# Shaping a minibinder against a luciferase domain-containing protein

The target is a luciferase domain-containing protein from Streptomycetaceae, or possibly one domain of it: MASARRAMEDLMTWPGLSAAPARCGTGTAVLADGAEIVHFHSERQADLYLGRPAIERLHEELGHSTALRLLPGSGWVTVVLGGDRDADLLITLASVALRAQTHRAAGGGAGECNLGRISIIHTGHVA

The starting binder has 68 residues and three helices: NEEEEEEEAEVIAVARNFLRFFAQAGLSEDELIDIVIEMIRYHNGKDDPELKKKVRRIVRKYEKKLKR

Computed backbone of the complex, before any changes:
Amino acid sequence: MASARRAMEDLMTWPGLSAAPARCGTGTAVLADGAEIVHFHSERQADLYLGRPAIERLHEELGHSTALRLLPGSGWVTVVLGGDRDADLLITLASVALRAQTHRAAGGGAGECNLGRISIIHTGHVA
Amino acid sequence: NEEEEEEEAEVIAVARNFLRFFAQAGLSEDELIDIVIEMIRYHNGKDDPELKKKVRRIVRKYEKKLKR
């Protein structure tokens, strides 16, 4: 099942969203007003920017989900796309990502996505 | 029971469709988070009747605004 493709197709029907190669170098990003809010890294994995405040508000629900992975200190949540229900979950969380994007300070980016942070750590930075 | 499960699925489907358009309709962040929590709990198979009631009220509150 190509759950990432289904989620991407759905998101592309939303006003103001566009797609581009992900800045992390892996996969495709969804952009809102020029800011990356989703990285689809493979057919089965995506990173979604929610921001720290939203993650704190949602932490119990995110932590208990079998489809969601949290990285300490990160404003991104990793979504494991095993089936259509997981794609629906990602699409639901995209609303939070849009709100987080509209509250970002000028000059403040989303930071490194979870895949990017893990790759930097494993390629030479102190863990 | 089946009647409660069918009502839950209907509310979840309405809330999901509402989220797509609601970012443009002025939903507060607290209201958005409550809807999202209910959707995550539904995805996880957890039931919360009080949250479902709250989400239903949020959807009803803004349905009239969206019809304009």

The site on the target spans one helix bearing R57, L58 and E61, another running from R85 to H103, and loops that include W14, P15, S65 and T66. All structures and binding effects here are model predictions, so experiments might show something different. Every change is made in the binder, and each variant is built on and compared with the baseline, the best design so far.

## Around target W14 and L58

What does R20L/L32M/I37F do to the binder's affinity for the target?

Result: It lowers predicted affinity sharply. In the baseline, R20 forms a salt bridge with target D10, L32 rests against target R99, and I37 meets target L58 and E61. Leucine cannot make that bridge, and phenylalanine may crowd the helix, but the variant cannot be placed reliably, so the cause stays open.

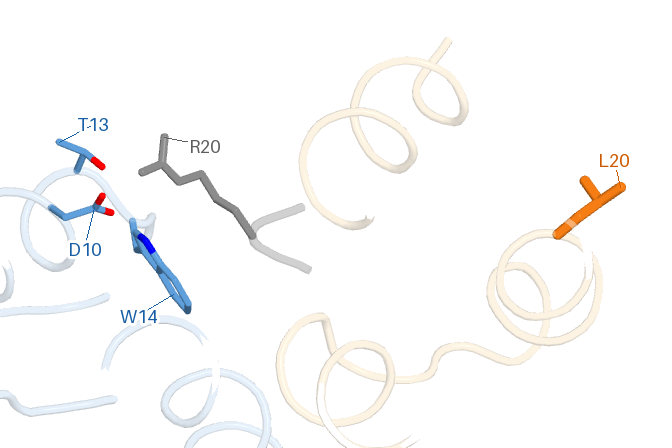
R20L laid onto the earlier pose near target D10, T13 and W14, with the old side chain gray, the new one orange and target residues blue. Throughout, dashed lines are the polar contacts of just the one model drawn; the text counts only contacts that most of the models share.

Where does D30A/I37A/I40Q stand relative to the baseline?

Result: Behind it in predicted binding, with no dependable model of the complex. Alanine cannot keep D30's salt bridge to target R57, I37 shrinks, and polar glutamine replaces an isoleucine that lay against target E61 and L93. Any of these could contribute.

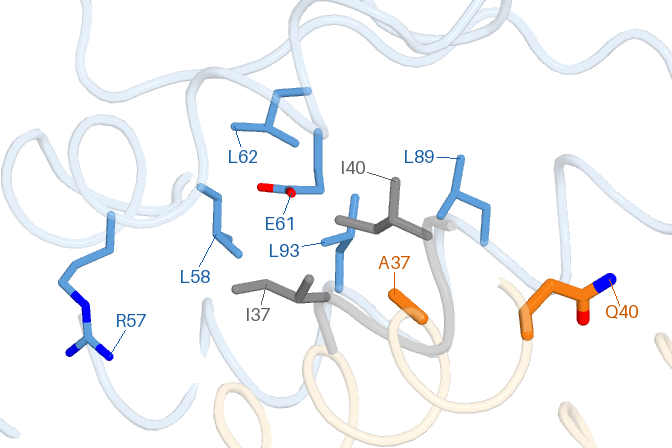
I40Q and I37A laid onto the earlier pose near target L58, E61 and L93.

## Helix 1 and its neighbors

Does Q24L/K46P make this a weaker binder?

Result: No, it is predicted to be about equivalent. Q24 only grazes target P15, whereas leucine settles against both P15 and L98. Loop position 46 trades a faint contact with target H64 for one with R85. The added nonpolar contact brings no net benefit, and the baseline stays.

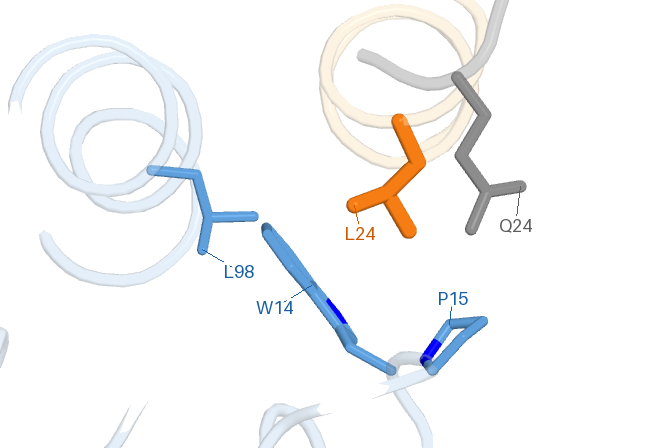
Q24L beside target W14, P15 and L98.

Does R16T/L19M gain or lose affinity?

Result: Neither; predicted affinity is about the same. Methionine reaches target W14 and T92, where L19 lay against S95. Position 16 only brushes the target before and after. The contacts seem rearranged more than strengthened, and neither change is kept.

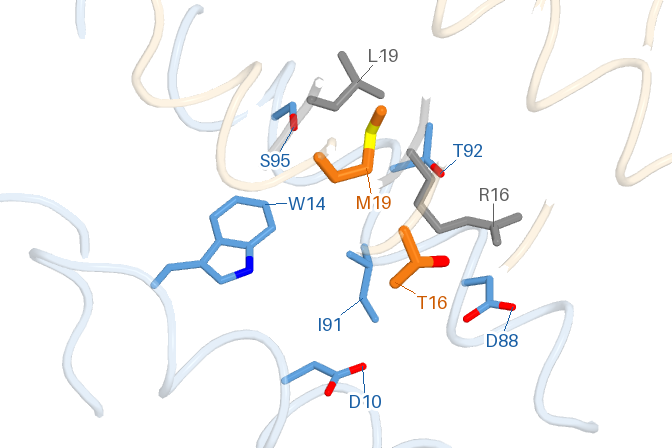
L19M and R16T near target W14, D88, T92 and S95.

## Helix 2 and the target's E61 to T66 stretch

Which direction does binding move with F22L/I37A/V59I?

Result: Upward in the prediction, and this variant becomes the baseline. A37 keeps the contact with target E61 but gives up L58, which binder I40 now reaches. L22 scarcely meets target R99, and position 59 stays off the interface. A smaller residue at 37 may let helix 2 sit better, although I37A also appeared in a losing variant and is not isolated here.

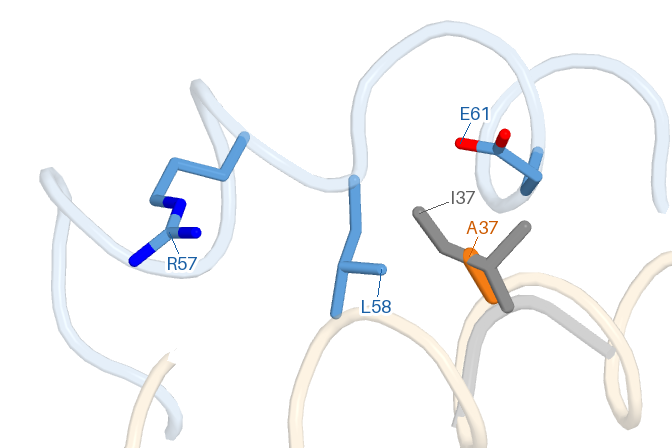
I37A beside target R57, L58 and E61.

Is binding preserved, improved or reduced following R16N/S28R/Y42R/N44L?

Result: Greatly reduced, by prediction, and the binder's placement becomes uncertain. In this baseline, R16 pairs with target D88, while N44 hydrogen-bonds to the backbone of target E61. Neither replacement can do the same job. The new arginines also put positive charge near target R99 and R85, where repulsion is plausible.

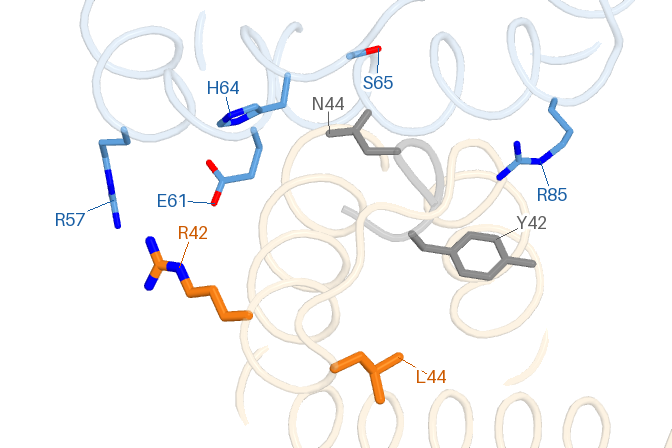
Y42R and N44L laid onto the earlier pose near target E61, S65 and R85.

What does R20K/A25K/L27M/N44D do to affinity?

Result: It raises predicted affinity, and all four changes carry forward. D44 hydrogen-bonds to target T66 and its backbone, replacing N44's contacts with E61 and S65. Aspartate is a good acceptor for such loop donors, which may help. K20 stays against target W14 and swaps a hydrogen bond to T13 for a backbone one with S95. M27 retains the backbone bond to target R99, and K25 makes no lasting contact.

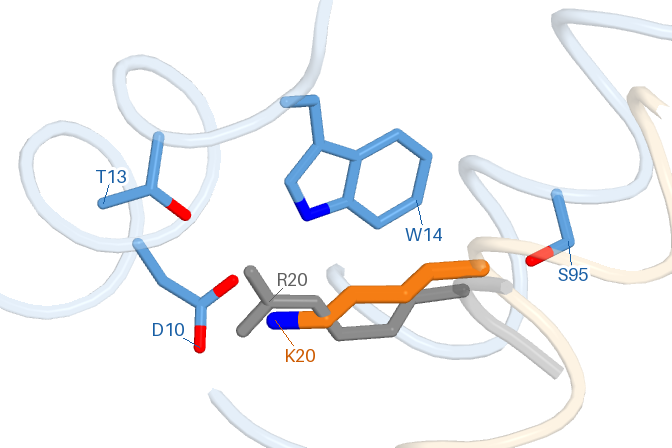
R20K near target T13, W14 and S95.

## The central helix of the target

Where does L22F/E29D/D30E/V36K stand against the baseline?

Result: Far behind in predicted binding. V36 rests on target V96, while lysine extends among target L50, L58, L93 and V96. It touches more, but burying a charge in such greasy surroundings is probably costly. D29 loses E29's hydrogen bond to target H103, E30 loses D30's salt bridge to target R57, and the restored F22 has no stable contact.

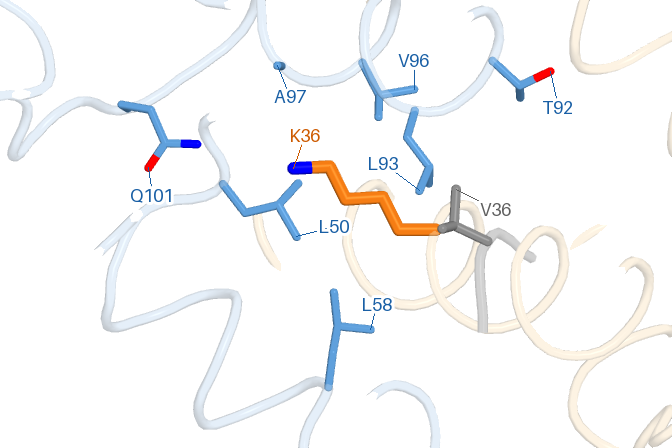
V36K among target L50, L58, L93 and V96.

Does R16I/H43K weaken the binder?

Result: Yes, it is predicted to be much weaker. H43 hydrogen-bonds to target D86 and the backbone of R85 while leaning on L89. Lysine forms a salt bridge with D86 but drops those hydrogen bonds, so a charge pair may be a poor substitute for the ring's fit. I16 still touches target D88, though without arginine's salt bridge.

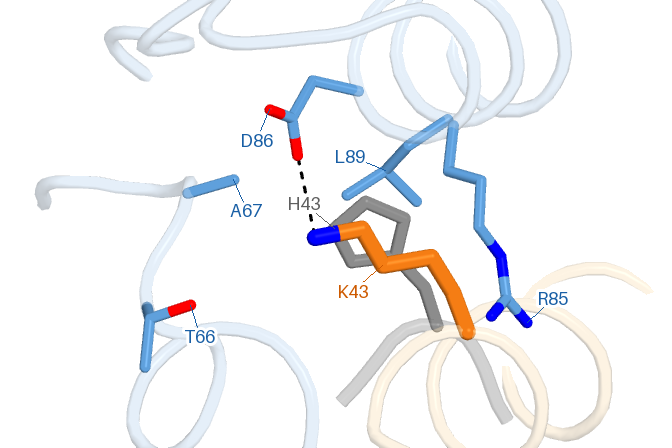
H43K near target R85, D86 and L89.

Does R16N/K20F/M39S/D44N gain or lose affinity?

Result: It loses predicted affinity. F20 spreads over target W14, P15 and L98 but lacks the backbone bond to S95. N16 trades the salt bridge with target D88 for a hydrogen bond to T92, and N44 shifts from target T66 to S65. S39 still meets target T92, with less bulk than methionine. The wider aromatic contact apparently does not offset the rest.

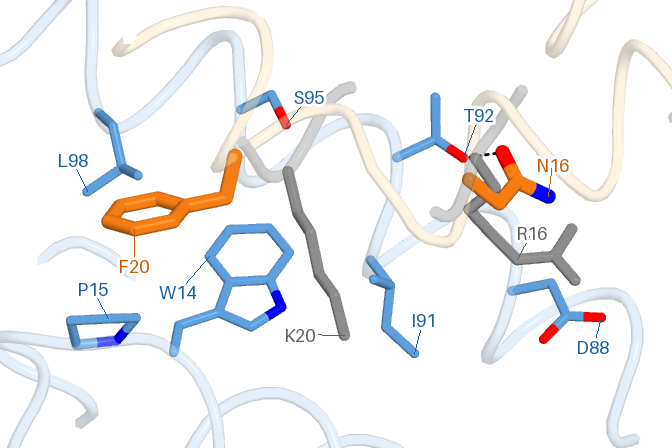
R16N and K20F near target W14, P15, D88, T92 and L98.

## Positions 36 to 42 of helix 2

Which way does binding move with K20R/K25Q/V36A/R41K?

Result: Steeply downward in the prediction. A36 only skims target L93 and V96, probably underfilling the space valine occupied. K41 remains against target E61 without R41's salt bridge. R20 keeps target W14 and exchanges the S95 backbone bond for a hydrogen bond to T13, while position 25 stays clear of the target.

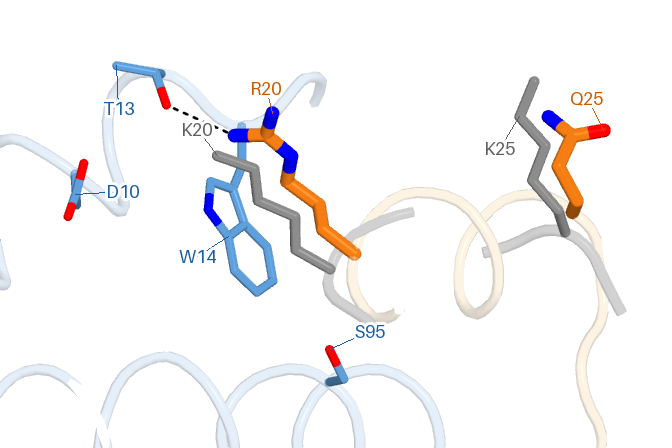
K20R and K25Q, with target D10, T13, W14 and S95.

Is binding preserved, improved or reduced following Q24S/M39L/I40Y/Y42W?

Result: Heavily reduced, as modelled, with no trustworthy bound arrangement. In the baseline, Q24 touches target L98, M39 touches T92, and I40 fits against E61 and L93. Y42 only brushes target R85. Tyrosine may be too large for position 40, but the other three changes could share responsibility.

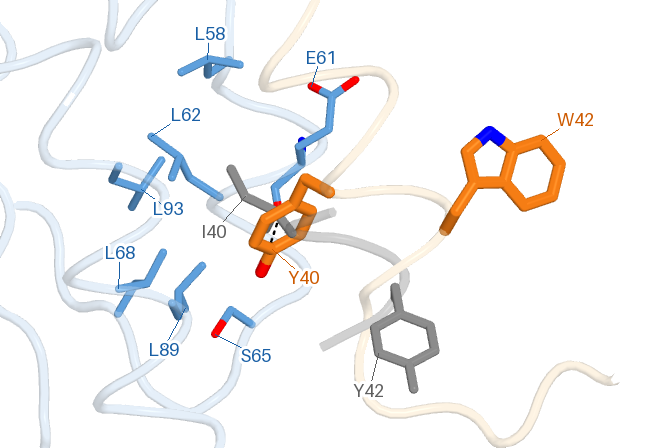
I40Y and Y42W near target L58, E61, L89 and L93.

What does R16I/V36A/R41K/R57E do to affinity?

Result: It lowers predicted affinity. A36 contacts target L58 in place of V96, and K41 again lacks the salt bridge to target E61. I16 keeps only its contact with target D88. The binder's own position 57, in helix 3, is away from the interface. V36A and R41K have now lost together twice, which casts suspicion on the pair without separating them.

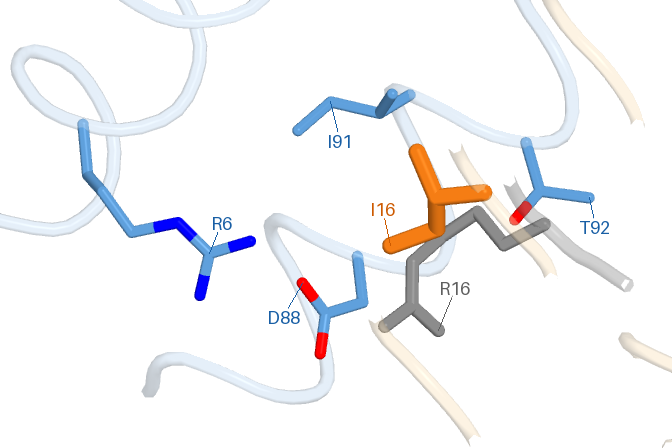
R16I near target D88, I91 and T92.

## Helix 1 and the loop beside target R99

Where does R16I/M27D stand relative to the baseline?

Result: Ahead in predicted binding, so it becomes the baseline. I16 gives up the salt bridge but lies against target D88 and I91, while D27 loses M27's backbone bond to target R99. Binder I12, L19 and A23 gain contacts with target D88, T92 and L98, respectively, suggesting that helix 1 reseats through nonpolar contact. The earlier losses with R16I may therefore owe more to its companion changes.

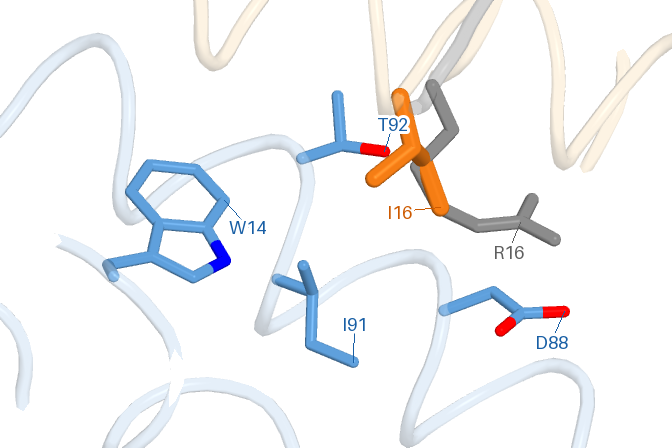
R16I with target W14, D88, I91 and T92.

Does L19Y/E29P/R41I make the binder weaker?

Result: Yes, far weaker by prediction, and its position on the target is unresolved. Tyrosine adds bulk where L19 meets target T92. Proline cannot supply E29's hydrogen bond to target H103, and isoleucine cannot replace R41's salt bridge to target E61. Each is a plausible cost.

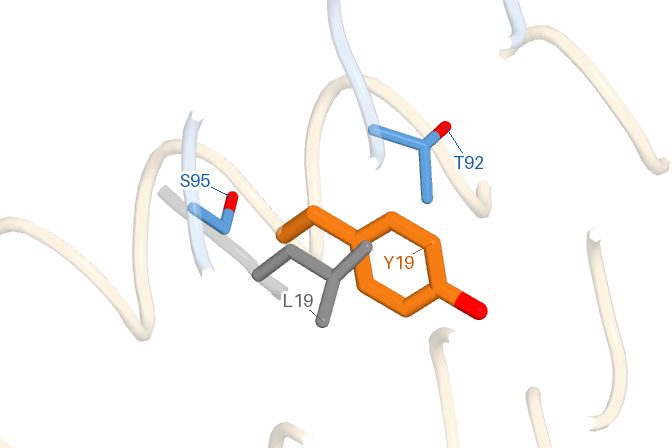
L19Y near target T92 and S95.

Does A9K/K20R/G26K gain or lose affinity?

Result: It gains predicted affinity and becomes the baseline. R20 keeps the contact with target W14 and adds a backbone hydrogen bond with S95. K9 makes no persistent contact, and K26, like the glycine before it, only grazes target R99. Some contacts elsewhere disappear, and K20R was also part of a losing variant, so the contacts do not fully explain the gain.

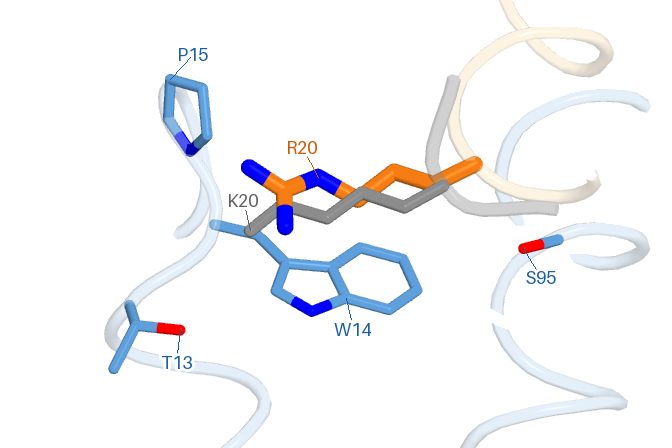
K20R near target T13, W14, P15 and S95.

## What the target asks of a binder

That variant is the overall best and is predicted to bind far better than the start, with a confidently modelled interface. It carries A9K, R16I, F22L, A25K, G26K, L27D, I37A, N44D and V59I, with arginine back at position 20.

Its sequence is: NEEEEEEEKEVIAVAINFLRFLAQKKDSEDELIDIVAEMIRYHDGKDDPELKKKVRRIIRKYEKKLKR

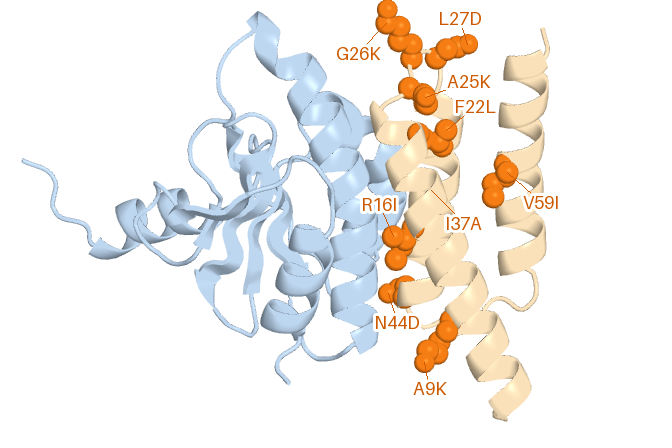
The final complex, with the target pale blue, the binder pale orange and side chains that differ from the start as orange spheres.

The predictions favor a nonpolar center on helix 2, with binder L32, I33, V36, M39 and I40 covering target L58, L62, T92 and V96, and a small alanine at 37. On helix 1, I12, I16 and A23 lie along target D88, I91, S95 and L98. Position 20 suits a long basic side chain against target W14.

Around that center, they favor matched polar partners: binder D30 with target R57, R41 with target E61, and H43 with target R85 and D86. Binder E8 and D47 also pair with target R85, while E29 and the loop before it engage target R99. Aspartate at 44 arrived with a gain, though its bonds to target T66 are not among the final contacts.

Changes were always made in groups, so the cautions are inferences. The predictions argue against charging or shrinking position 36, putting a polar or aromatic residue at 40, and replacing D30, R41 or H43, even with a similar side chain.